# Side-chain swaps in a minibinder against a fungal phosphatase

A loop tyrosine, flanked by binder side chains, is the landmark of this site on a fungal phosphotyrosine protein phosphatase I domain-containing protein. All structures and outcomes here were computed rather than measured, and real binding may differ.

Target sequence: MKVAFVCLGNICRSPMAEAVFQHIINEKGLGDSVHVESFGTANYHVGDKPDYRTIATCKRHGIPINHRGQQIKPKHFKEFDFILCMDESNLYNLKRIQPNDSKAKVMLFGEYSTDGKYDKIVDDPYYGGEDGFEACYNQCVHFTENFIKQEL

Starting binder, 93 residues: GMKVEVLYLTYKEAKKIVEKIGYEKLKESNVKLDENISVNVKTIDDEHVSAIVLDKKKEKAYLLEADYEKFKGMKLSEMEKKIYEEAKKLGLL

Backbone model:
Amino acid sequence: MKVAFVCLGNICRSPMAEAVFQHIINEKGLGDSVHVESFGTANYHVGDKPDYRTIATCKRHGIPINHRGQQIKPKHFKEFDFILCMDESNLYNLKRIQPNDSKAKVMLFGEYSTDGKYDKIVDDPYYGGEDGFEACYNQCVHFTENFIKQEL
Amino acid sequence: GMKVEVLYLTYKEAKKIVEKIGYEKLKESNVKLDENISVNVKTIDDEHVSAIVLDKKKEKAYLLEADYEKFKGMKLSEMEKKIYEEAKKLGLL
Repeated sequence: MKVAFVCLGNICRSPMAEAVFQHIINEKGLGDSVHVESFGTANYHVGDKPDYRTIATCKRHGIPINHRGQQIKPKHFKEFDFILCMDESNLYNLKRIQPNDSKAKVMLFGEYSTDGKYDKIVDDPYYGGEDGFEACYNQCVHFTENFIKQEL
Repeated sequence: GMKVEVLYLTYKEAKKIVEKIGYEKLKESNVKLDENISVNVKTIDDEHVSAIVLDKKKEKAYLLEADYEKFKGMKLSEMEKKIYEEAKKLGLL
């Protein structure tokens, strides 16, 4: 199974989702079953390391992160089984580039929210304080655990 | 010719990106551009430009990822004009 996480810039939300997902999959002994990457819809951070606040949040939770920004392309819709994005702008732009022969399920990561505990939208934390990055982390954990339960 | 990919952004989101990422914008000048349209350019490399076009009257915004060999050595004001003209050709404005 191949899973891609997508946000606008690929430095805040989707690299955190990738790192969190990879960590939890490894802890559950499923690391050989799932391949995970992350991408941005835009290209202006291609080659960049994650935002330092994303790195710091992952470090506080003991989660390894090693990533360089990359852009989602039409070919990835044939490579990945799931393309999980963070907000409605991401979803709209992904649907516009999705090829007719795509196999990928393109949807919000937050569709794996249960019990109304977490907002389905993962807000862009770039313009806020560190609390936004911790909130993003908590959403990523919750949605990842439910994804694993439902799809694996 | 110029190859352009278009991303749709909310107007509010696009304004925040311009303010925080250091997109350059046309300063007040005698250049005749639409008074309701701003073009904000960030060069990715010498032939690739990321541009945010804001239409403040309609409250619409677009991110244009443009590839054009003639951007090499082009001044920012000329890039902004080319992006504006391309946005009009695409029917965005």

That tyrosine, target Y44, lay against binder I21, I44 and L63. The binder's first strand made backbone hydrogen bonds to target N93 and R96, its first helix reached target Y126 and Y127, and its E65 hydrogen-bonded to target N43 and Q71. Each trial was built on and compared with the reference, the best design so far, beginning with the starting binder.

Trial 1. The swap L9->W enlarged a first-strand leucine that rested on target L8. The predicted outcome for binding was a steep decline. The variant could not be placed reliably on the target, perhaps because tryptophan was too bulky for the leucine's space.

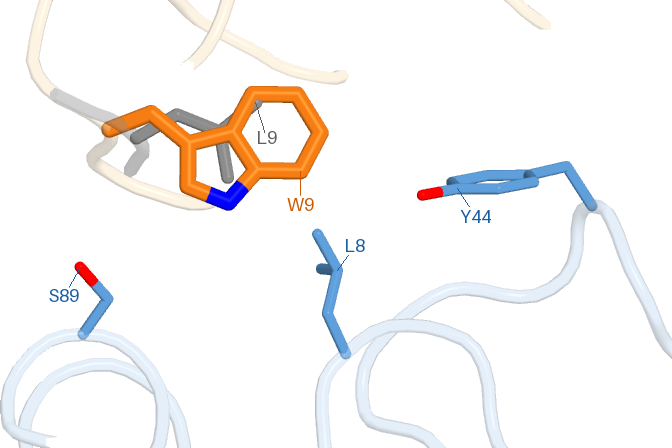
L9->W laid onto the reference's pose near target L8, Y44 and S89, with the old side chain gray, the new one orange and target residues blue. The close-ups each come from a single predicted structure, whose polar contacts are dashed; a bond that most other predictions lack is treated as absent in the text.

Trial 2. In L7->Q + Y8->L + K16->R, the old leucine had touched target T41, A42 and N93, the tyrosine target Y92 and R96, and the lysine target Y127. Carrying these swaps, the binder was expected to attach less firmly. Its position became uncertain. Lost packing along the first strand is a plausible cause, though no swap was tested alone.

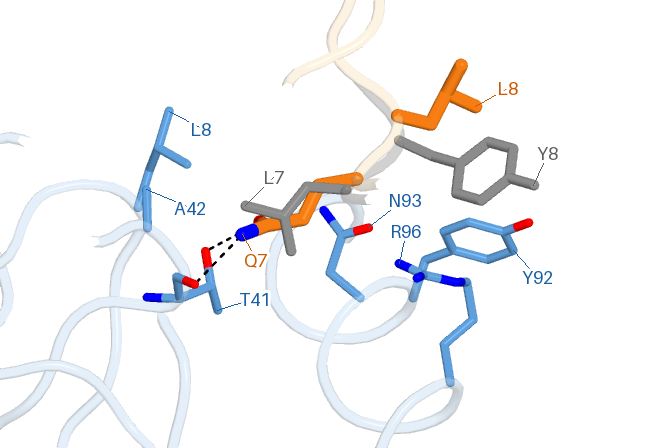
L7->Q + Y8->L near target T41, A42, Y92, N93 and R96.

Trial 3. L7->Q + L63->A replaced the leucine beside target T41, A42 and N93 and a fourth-strand leucine against target Y44. The pair left a weaker predicted binder, with no dependable placement. Either a polar amide at position 7 or a short side chain at 63 could have cost hydrophobic contact.

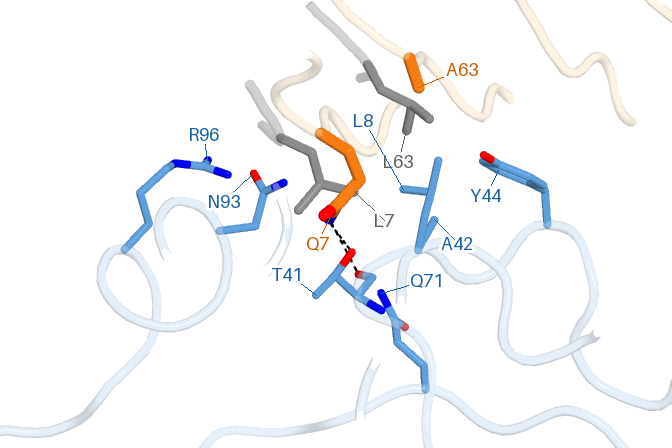
L7->Q + L63->A near target T41, A42, Y44 and N93.

Trial 4. L7->F + K16->L put a ring where leucine had met target T41, A42 and N93, and removed the first-helix lysine lying on target Y127. The computed result was a large decline in binding. No trustworthy contacts emerged. The ring may have crowded the strand, but this trial could not separate the swaps.

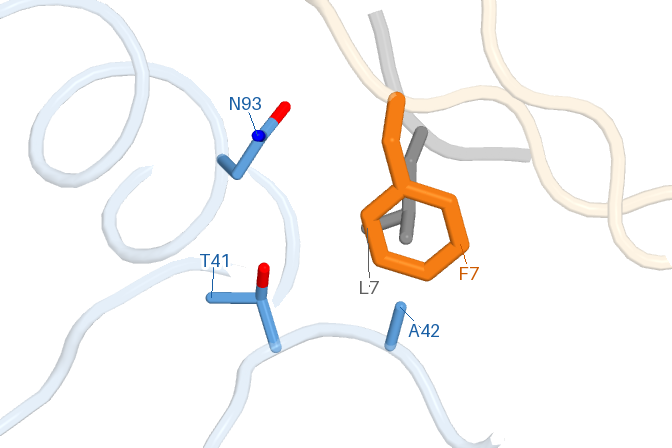
L7->F beside target T41, A42 and N93.

Trial 5. Y8->L + I21->Y removed the ring lying on target Y92 and R96 and enlarged a first-helix isoleucine touching target Y44. With both, the binder was predicted to hold less firmly. Its orientation was unresolved, leaving lost aromatic packing and crowding at target Y44 as possible explanations.

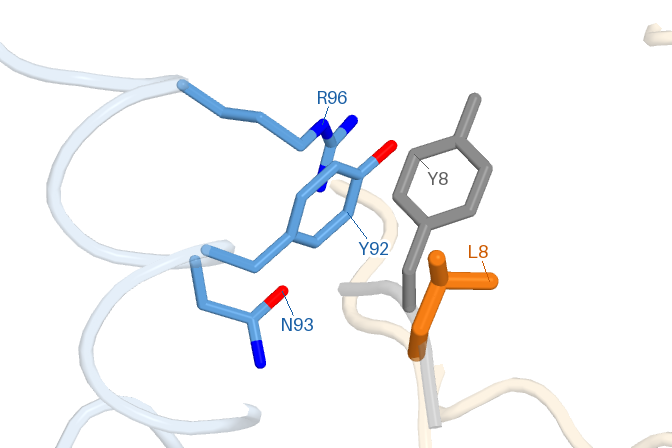
Y8->L beside target Y92, N93 and R96.

Trial 6. E13->Q + K42->I + T43->K altered the first helix and second strand. Binder E13 had hydrogen-bonded to target S89 while close to the like charge of target D87. Binder K42 had only grazed target Y44, and binder T43 had no steady partner. The swaps made a stronger predicted binder, which became the reference. Binder Q13 hydrogen-bonded to target D124, while binder I42 and K43 replaced I44 against target Y44, the lysine also bonding to its backbone. Binder H48 gained packing and a hydrogen bond with target N43. Relieved repulsion and better coverage of the tyrosine may both have helped.

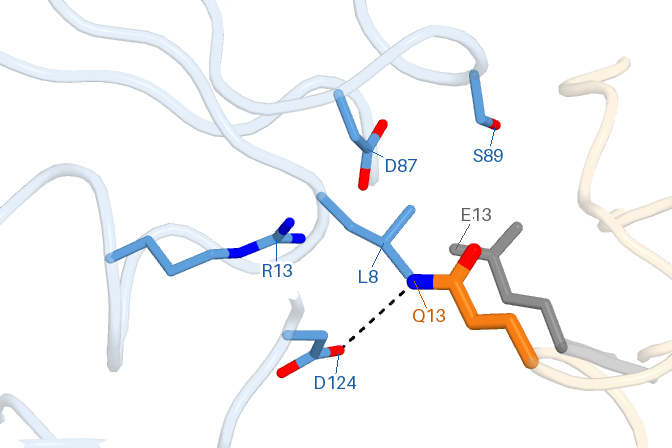
E13->Q among target L8, R13, D87, S89 and D124.

Trial 7. Y8->L + V18->I + I42->V changed the ring on target Y92 and R96, a helix residue without lasting target contact, and the isoleucine on target Y44. The outcome was a sharp fall in predicted binding, and no reliable pose was found. Every variant with Y8->L had now lost ground, suggesting a need for a ring there, although other swaps always accompanied it.

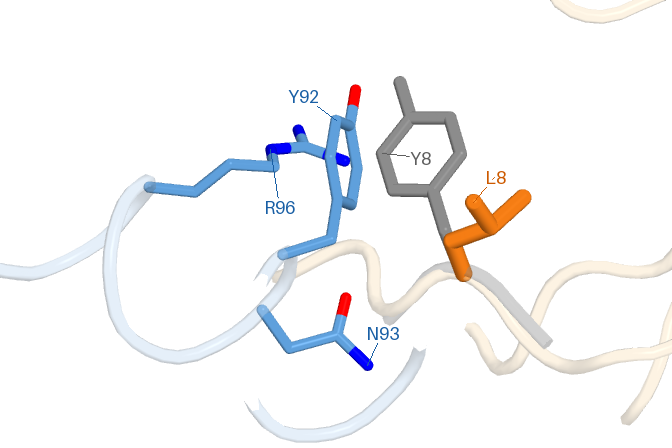
Y8->L with target Y92, N93 and R96.

Trial 8. T10->Y replaced a loop threonine that just brushed target S89. Carrying it, the binder was expected to attach far more firmly, and this became the reference. The tyrosine lay against target D87 and S89 and hydrogen-bonded to the backbone of target E88 and S89. Binder S50 gained a hydrogen bond to target N43, while binder H48 lost its packing there. The longer side chain probably bridged a gap, reaching backbone groups at the start of a target helix.

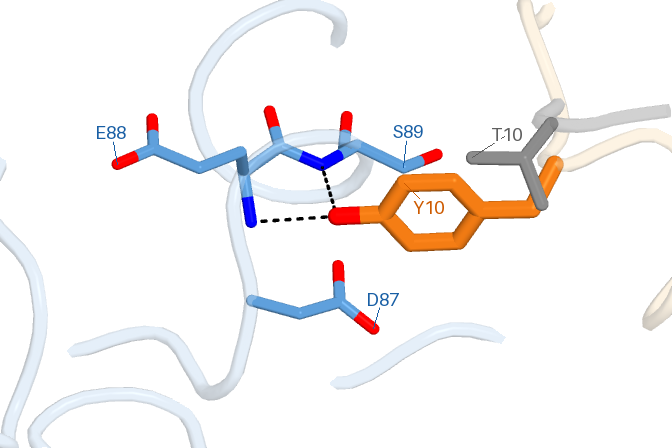
T10->Y beside target D87, E88 and S89.

Trial 9. L9->F again replaced the leucine on target L8. It left a much weaker binder in the prediction. The ring still touched target L8, and binder L63 gained contact with target A42, but binder Y8 lost a backbone hydrogen bond to target S89. Together with the tryptophan result, this suggests that aromatic bulk here disturbs the strand's fit.

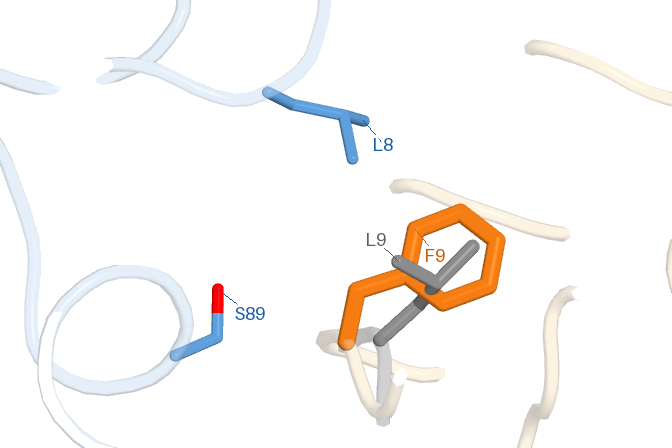
L9->F beside target L8 and S89.

Trial 10. K43->H exchanged a second-strand lysine resting on target Y44. Predicted binding showed essentially no change, and the reference kept lysine. Histidine leaned on the same ring, so packing may matter more here than a full positive charge.

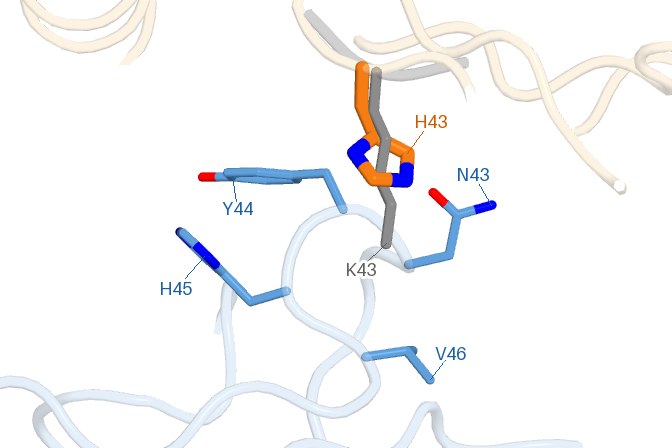
K43->H near target N43, Y44, H45 and V46.

Trial 11. Y10->L + I42->L replaced the tyrosine engaging target D87, E88 and S89 and the isoleucine on target Y44. This binder was modelled as attaching less firmly. Binder L42 still met target Y44 and binder L63 picked up target A42, but binder L10 touched only target S89. Losing the tyrosine's hydrogen bonds is the likelier cause, though it was not isolated.

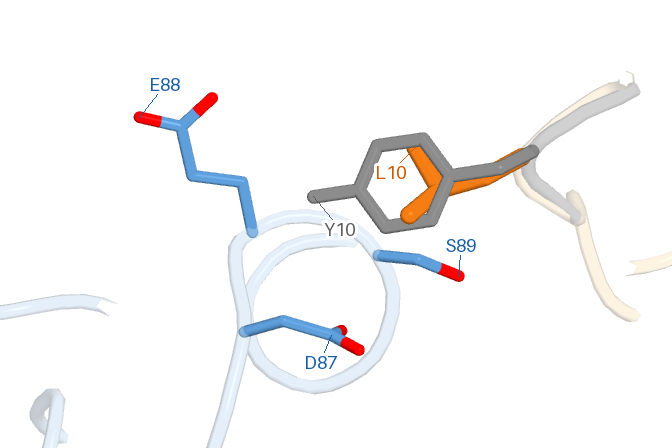
Y10->L beside target D87, E88 and S89.

Trial 12. Y10->T + Q13->E + K82->E changed that same tyrosine, the glutamine touching target L8, Y127 and D124, and a second-helix lysine with no steady target contact. The set left a weaker predicted binder. Binder T10 scarcely reached target S89, and binder Y8 lost its backbone bond to that serine. Binder E13 sat near the negative charges of target D87 and D124, while binder E82 stayed unengaged. Undoing trial 8 probably hurt, and repulsion may have added to the loss.

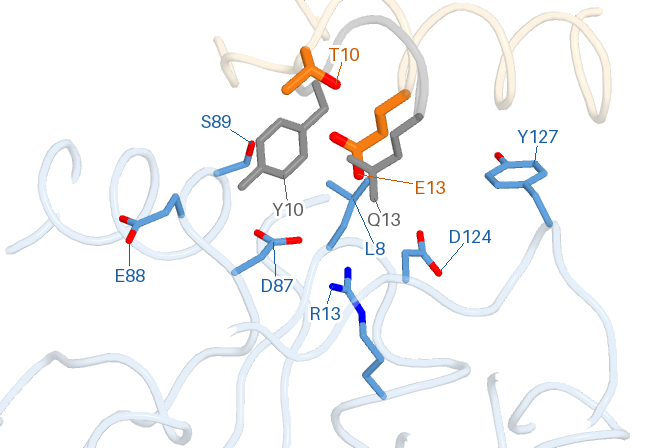
Y10->T + Q13->E near target D87, E88, S89, D124 and Y127.

Trial 13. Y8->F + K16->L removed the hydroxyl from the ring on target Y92 and R96, and the charge from the side chain on target Y127. The computed outcome for binding was an improvement, and both swaps entered the reference. The contacts were unchanged, so they do not explain the gain, although leucine may suit an aromatic neighbour better. The presence of K16->L here points to L7->F as the likelier problem in trial 4.

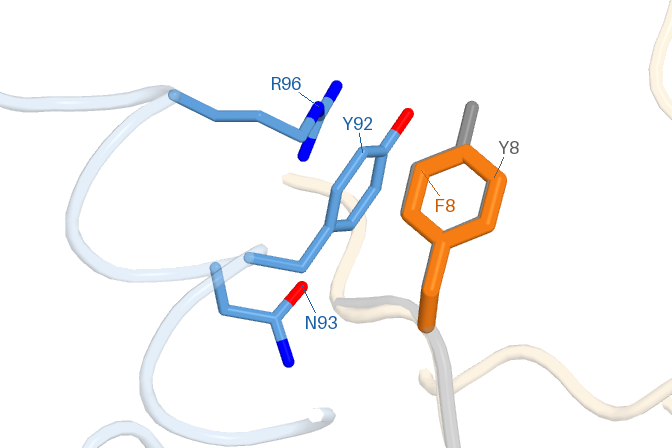
Y8->F beside target Y92, N93 and R96.

Trial 14. L16->F enlarged the leucine on target Y127. Carrying it, the binder was expected to attach about as firmly, and the reference kept leucine. The ring reached both target Y126 and Y127, and binder K12 also met the latter. This patch seemed to accept extra bulk without rewarding it.

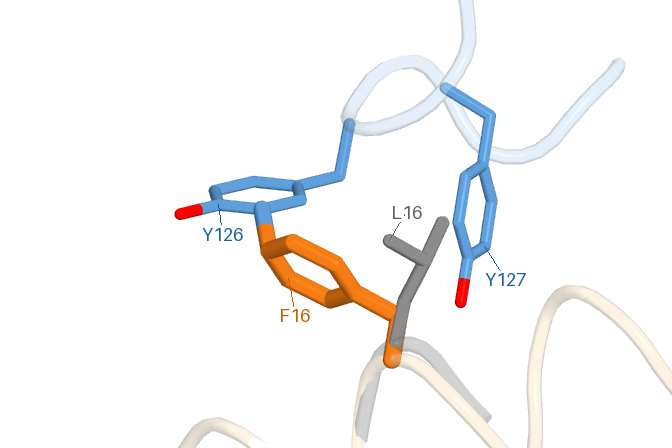
L16->F beside target Y126 and Y127.

Trial 15. A14->E + S50->Q + L63->P replaced a helix alanine with no steady target partner, the third-strand serine bonded to target N43, and the leucine on target Y44. The swaps left a far weaker predicted binder that could not be placed with confidence. Proline lacks a backbone amide hydrogen and may have disrupted the fourth strand, though either other swap could have contributed.

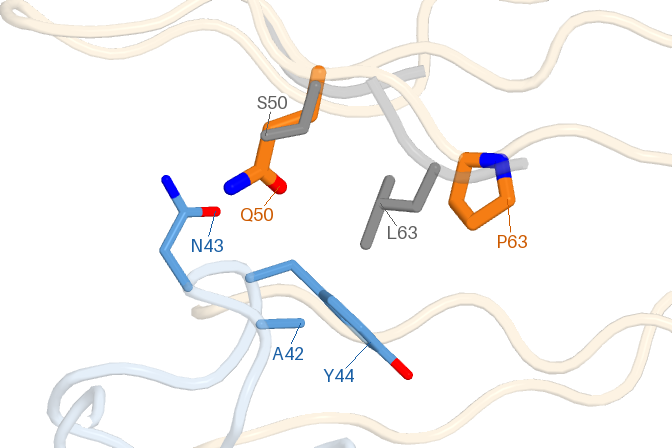
S50->Q + L63->P laid onto the reference's pose near target A42, N43 and Y44.

The best design overall came from trial 13 and carried Y8->F + T10->Y + E13->Q + K16->L + K42->I + T43->K. Its interface was confidently modelled, and its predicted binding was far better than the starting binder's.

Final binder: GMKVEVLFLYYKQAKLIVEKIGYEKLKESNVKLDENISVNVIKIDDEHVSAIVLDKKKEKAYLLEADYEKFKGMKLSEMEKKIYEEAKKLGLL

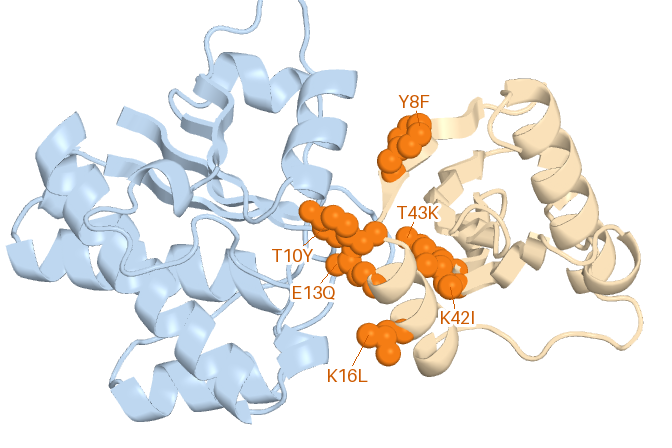
The final complex, with the target pale blue, the binder pale orange and side chains that differ from the start as orange spheres.

For this target, the predictions favored a first strand whose backbone bonds to target S89, N93 and R96, with leucines at binder positions 7 and 9 and a ring at 8 against target Y92 and R96. Tyrosine at binder position 10, reaching the backbone of target E88 and S89, gave the clearest single gain. In the first helix, they favored neutral glutamine at 13 near target D87 and D124, and leucine or phenylalanine at 16 against target Y127.

The preferred design surrounded target Y44 with binder I17, I21, I42, L63 and K43, where histidine served about equally well. It met target N43 with the polar binder residues H48, S50 and E65. The predictions argued most directly against aromatic bulk at binder position 9. On the weaker evidence of combined swaps, they also disfavored glutamine or phenylalanine at 7, leucine at 8 or 10, a negative charge at 13, and alanine or proline at 63.